# Designing a nanobody against a Chloroflexota nucleotidyltransferase domain protein

An aspartate sits on a helix of the target, where all three binding loops of the starting nanobody meet it. The target is a nucleotidyltransferase domain-containing protein from Chloroflexota.

Target sequence: MVASQVELATKIDDFVYRLRSAVRVELVILYGSHARGKANEWSDIDIAVVSPEFEGKSAFEVQEIIARSTVGRAYRISPIGYPSSEYHNPRRHPFLGEIIRTGRVVYEARRD

Starting nanobody: EVQLVESGGGLVQAGGSLRLSCVASGIIDSDSLRAWYRQPPGNERDWVATILFKLEIYADSVKGRFTVSRDNAKNTLYLQMNSLEPEDTATYYCWDLRNRIWGQGTLVTVSS

That aspartate is D13. The site covers its helix, from Q5 to R20, and a neighboring strand and loop, from R104 to R110. Numbering is sequential along each chain and follows no antibody scheme. All structures and outcomes here are computed predictions, not measurements.

Variant 1. The R98->Y swap in CDR3 sharply compromises predicted affinity compared with the starting design. The arginine forms a salt bridge with target D13 and lies against Y17, while the tyrosine version cannot be placed reliably on the target. An aromatic ring could suit Y17, but it has no charge to offer D13.

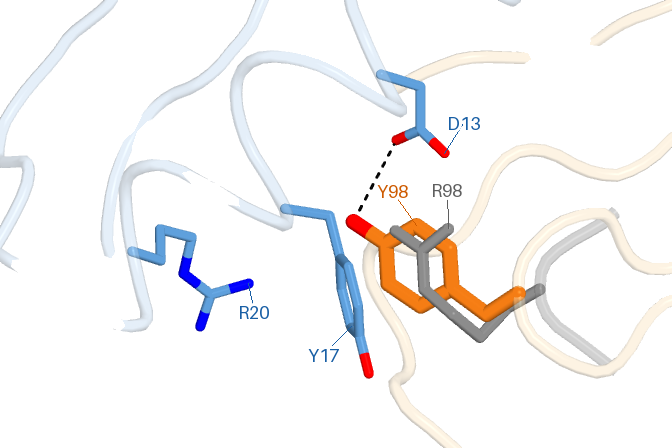
R98->Y near target D13, Y17 and R20, with the old side chain in gray, the new one in orange and target residues in blue. Dashes in these pictures mark polar contacts in a single prediction; only those that persist from model to model count as bonds in the text.

Variant 2. For the binder carrying D29->L in CDR1, modelled association is strongly disfavored relative to the starting design. The aspartate pairs with target R20, and with leucine no dependable complex emerges. Removing a negative charge beside an arginine is a plausible cause.

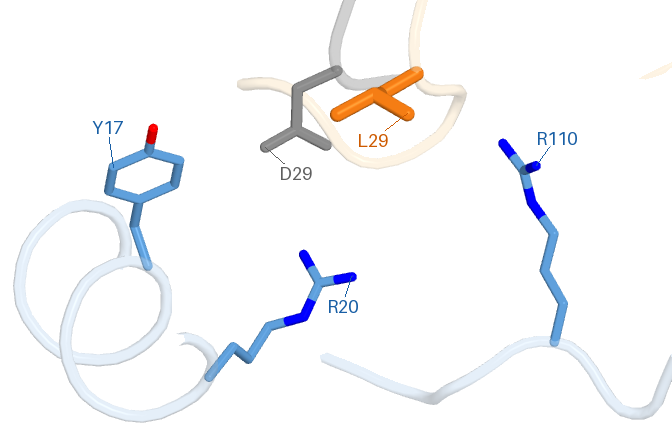
D29->L beside target Y17, R20 and R110.

Variant 3. Carrying I57->E in CDR2, the binder is predicted to bind far worse. Isoleucine rests against target Q5, whereas glutamate leaves the binding arrangement uncertain. The swap may put a charge where it would lose water without gaining a partner.

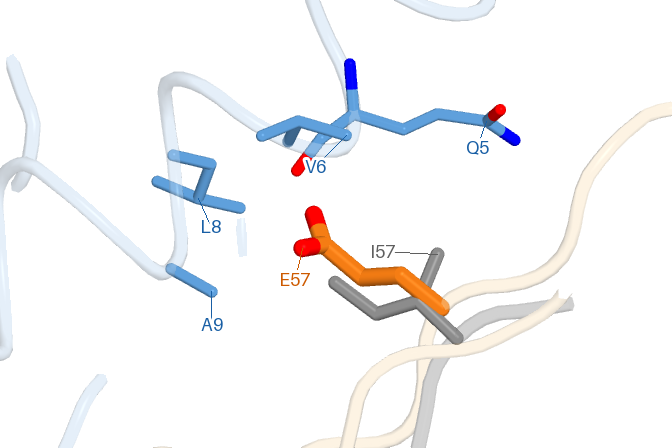
I57->E with target Q5, V6, L8 and A9.

Variant 4. With L33->V in CDR1, the binder is expected to rank far below the starting design. Leucine touches target A9 and D13 and makes a backbone hydrogen bond to D13. The valine version finds no convincing fit, perhaps because its shorter side chain, branched close to the backbone, cannot cover the same stretch of helix.

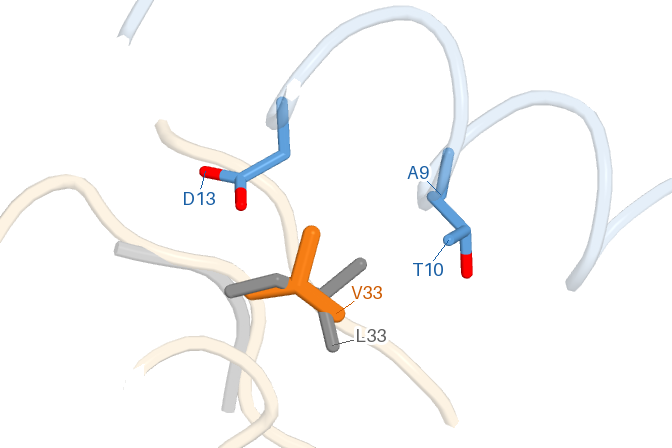
L33->V facing target A9, T10 and D13.

Variant 5. The L52->M variant, in CDR2, shows essentially unchanged predicted binding. Methionine covers target A9, I12 and D13 just as leucine does. Binder K54 gains contact with target V105 and a salt bridge to E108, and binder L55 reaches A9. Meanwhile, binder D29, D31 and F53 lose their respective contacts with target R20, Y107 and V105. The changes seem to cancel, and leucine stays.

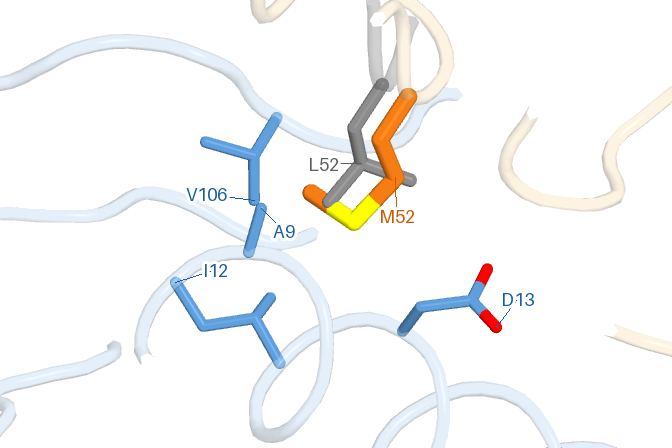
L52->M among target A9, I12, D13 and V106.

Variant 6. The L33->D swap compromises predicted affinity. Leucine's contacts with target A9 and D13 give way to an unresolved interface. Like valine, aspartate lacks leucine's nonpolar reach, and it may also repel D13. The contacts do not explain why it costs less than valine.

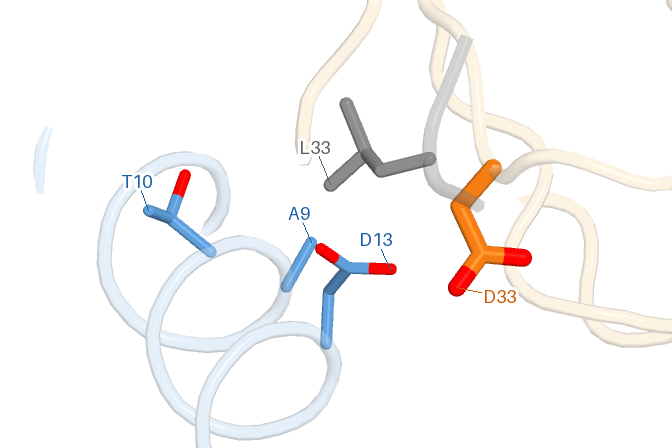
L33->D alongside target A9, T10 and D13.

Variant 7. For the binder carrying L55->K in CDR2, computed association is heavily disfavored. Leucine lies against target V106, while the lysine version has no trustworthy placement. A charged tip is probably a poor match for this nonpolar part of the strand.

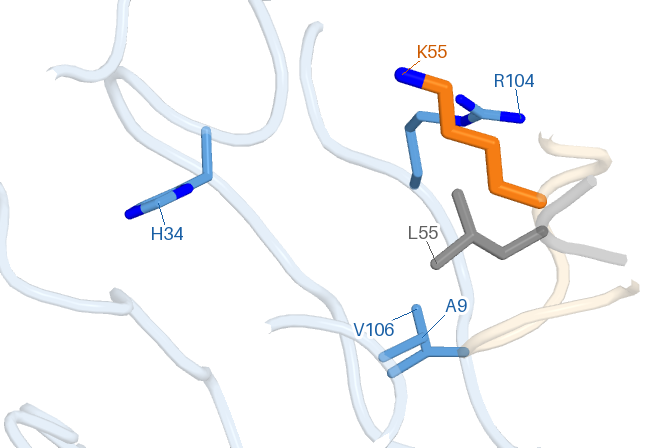
L55->K, overlaid on the earlier design's pose, with target A9, H34, R104 and V106.

Variant 8. Carrying D31->Y in CDR1, the binder is predicted to bind better than the starting design. Aspartate forms salt bridges with target R20 and R110 and touches Y107. Tyrosine gives up the bridges, lies against Y107 and R110, and hydrogen bonds to the backbone of E108 and R110. Binder R98 also gains a hydrogen bond to the backbone of target D13. A broad ring with a polar tip apparently more than repays the lost charge, and Y31 is carried forward.

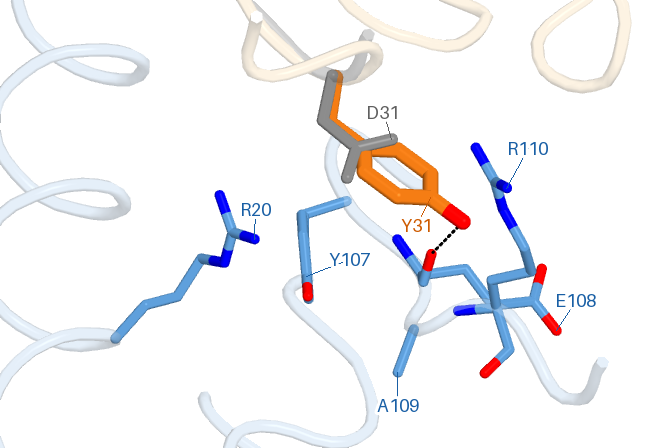
D31->Y with target R20, Y107, E108, A109 and R110.

Variant 9. With R98->K, the binder is expected to rank far below the best design so far. Arginine holds target D13 by both side chain and backbone while touching Y17, but lysine yields no reliable complex. Positive charge alone seems insufficient, which points to arginine's flat, hydrogen-bonding guanidinium group.

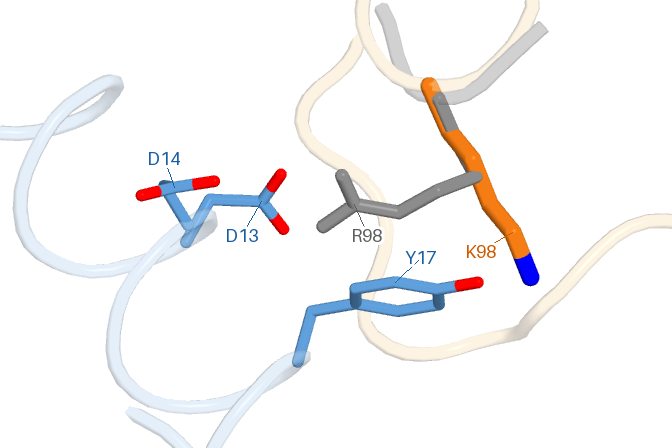
R98->K near target D13, D14 and Y17.

Variant 10. The L55->F variant shows about the same predicted binding as the best design so far. Phenylalanine keeps leucine's contact with target V106 and extends to L8, A9 and R104. Set beside the lysine result, this suggests that nonpolar character matters more than extra coverage. Leucine is retained.

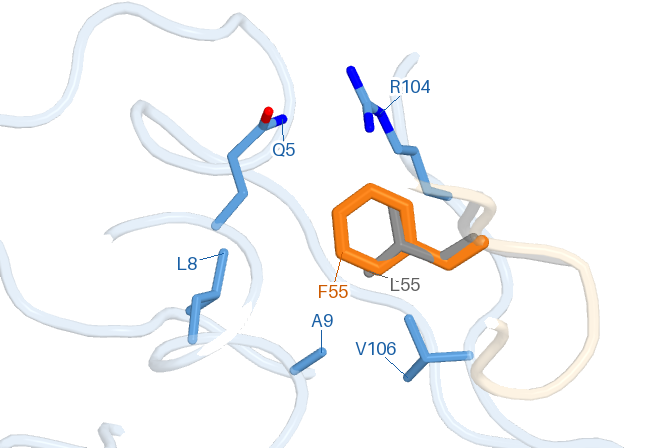
L55->F among target Q5, L8, A9, R104 and V106.

Variant 11. The R98->S swap severely compromises predicted affinity. No clear binding arrangement replaces arginine's hold on target D13 and Y17. Serine can form hydrogen bonds, but it is uncharged and probably too short to span the gap.

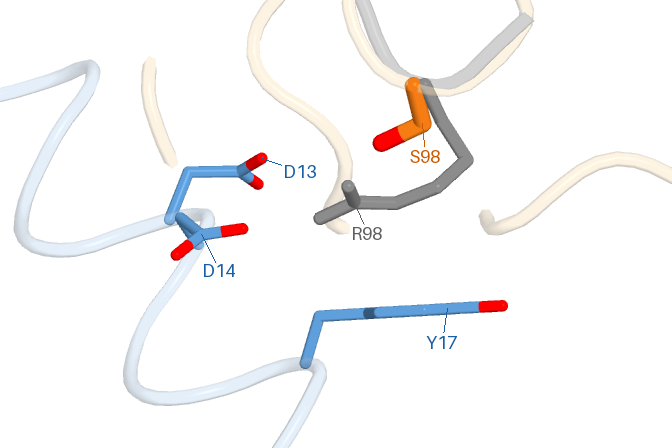
R98->S, superimposed on the earlier design's pose, with target D13, D14 and Y17.

Variant 12. For the binder carrying K54->M in CDR2, modelled association is disfavored relative to the best design so far. Lysine only grazes target V105, and methionine only brushes R104 and V105. Such faint contacts do not explain the loss.

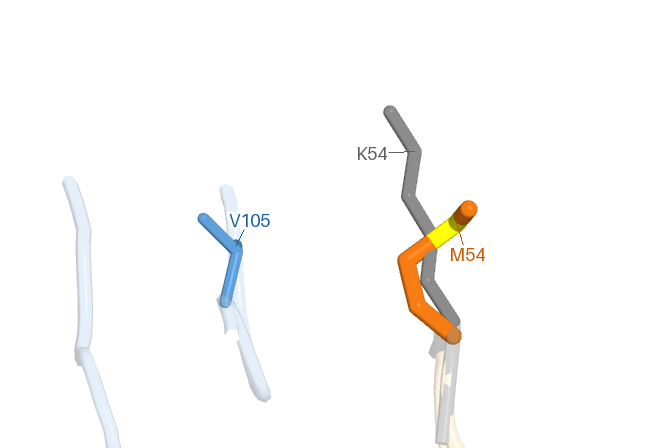
K54->M next to target V105.

Variant 13. Carrying F53->G in CDR2, the binder is predicted to bind far better than the best design so far. Phenylalanine lies along target V105 through E108, while glycine merely skims V105 and V106. Its neighbors gain, however: binder L52 reaches target V106, and binder K54 touches R104 and forms a backbone-to-backbone hydrogen bond with V105. Binder Y31 loses its bond to target E108. Less bulk, or glycine's backbone freedom, may let the loop settle against the strand. G53 is kept along with Y31.

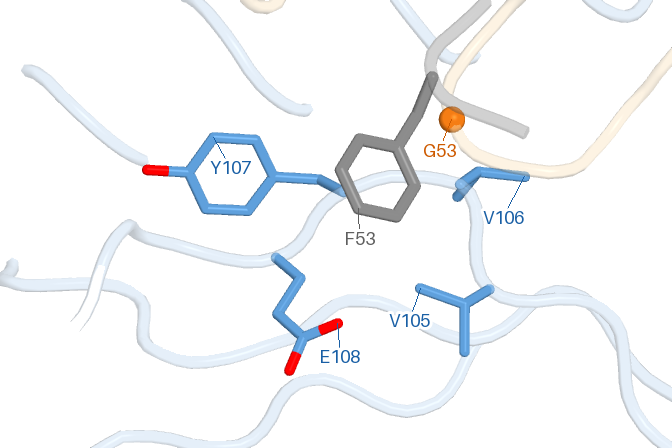
F53->G along target V105, V106, Y107 and E108.

Variant 14. With D29->R, the binder is expected to rank far below the best design so far. The salt bridge to target R20 disappears, and the new arginine finds no lasting partner, although binder Y31 gains contact with target R110. Together with the leucine result, this suggests that an acid suits this positively charged corner.

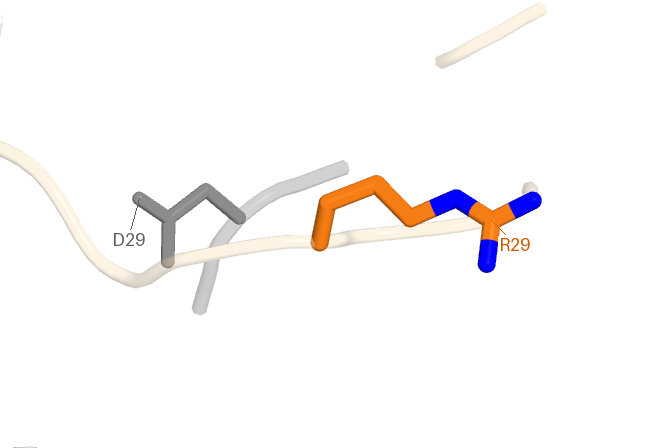
D29->R, with the old binder overlaid on the new pose and no target residue close enough to draw.

Variant 15. The L52->N variant shows greatly reduced predicted binding. Leucine now sits among target A9, I12, D13 and V106, spanning helix and strand, whereas the asparagine version cannot be placed with confidence. Since methionine is tolerated in the earlier design, polarity is the likely problem.

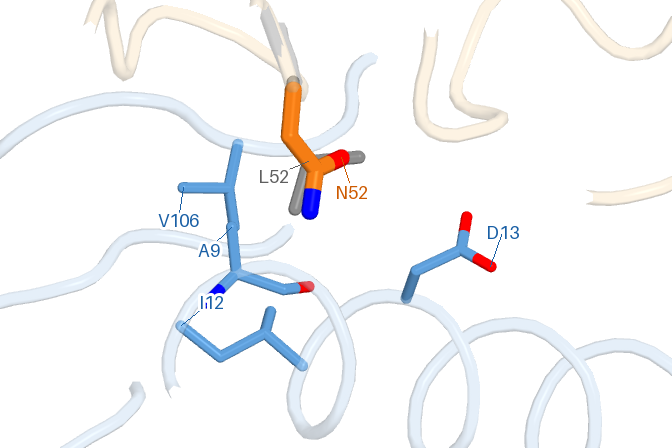
L52->N, overlaid on the earlier design's pose, with target A9, I12, D13 and V106.

Variant 16. The R98->V swap sharply compromises predicted affinity. Arginine's salt bridge to target D13 and contact with Y17 give way to an ill-defined complex. Valine, like tyrosine, lysine and serine, presumably cannot supply arginine's combination of reach, charge and shape.

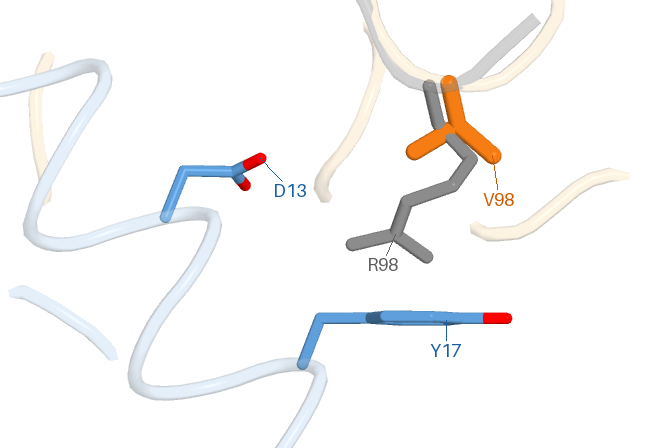
R98->V, superimposed on the earlier design's pose, beside target D13 and Y17.

Variant 17. For the binder carrying L97->N in CDR3, computed association is favored over the best design so far. Leucine rests on target T10 and D13, while asparagine hydrogen bonds to D13 and D14. Binder R98 and R100 both gain salt bridges to target D14. Farther away, binder Y31 picks up target R20, and binder K54 loses R104. An amide probably suits this acidic surface better than a hydrocarbon does, and the swap is kept.

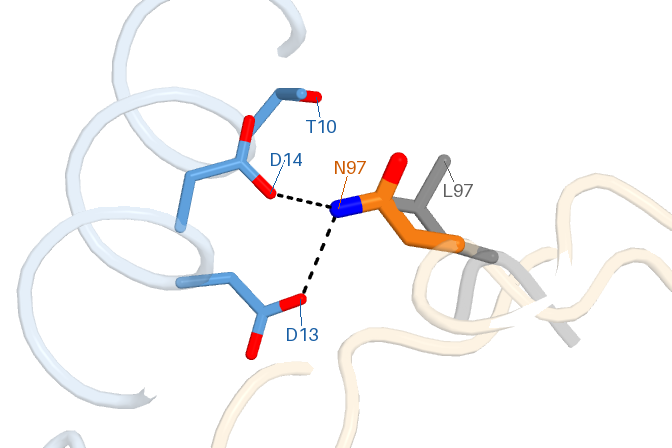
L97->N facing target T10, D13 and D14.

The best design overall combines D31->Y, F53->G and L97->N. It is predicted to bind far better than the starting nanobody, and its interface is modelled with confidence.

Final nanobody: EVQLVESGGGLVQAGGSLRLSCVASGIIDSYSLRAWYRQPPGNERDWVATILGKLEIYADSVKGRFTVSRDNAKNTLYLQMNSLEPEDTATYYCWDNRNRIWGQGTLVTVSS

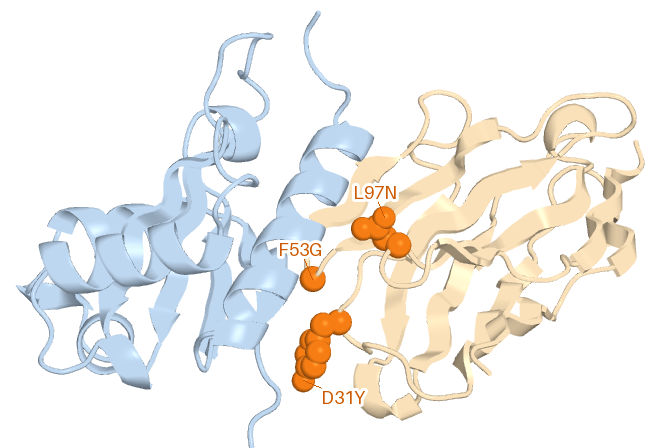
The whole final complex, with the target in pale blue, the binder in pale orange and the side chains that differ from the start as orange spheres.

So what does this target want from a binder? At its acidic D13 and D14, the predictions favor hydrogen-bond donors and positive charge, supplied by binder N97, R98 and R100. Position 98 appears to need arginine specifically, since every replacement tried fares far worse, even lysine. Near target R20 and R110, they favor aspartate at binder position 29 and tyrosine at 31, where ring contacts and hydrogen bonding to the target backbone seem to outweigh the original salt bridges.

Across the nonpolar surface of target A9, I12 and V106, the predictions favor hydrophobic side chains on the binder: leucine at 33, leucine or methionine at 52, and leucine or phenylalanine at 55, with isoleucine at 57 beside target Q5. Along the strand, they favor glycine over phenylalanine at binder position 53, which appears to let K54 pair its backbone with target V105. They argue against putting charged or polar side chains at those hydrophobic positions, shortening binder L33, removing the acid at 29, or trading K54 for methionine.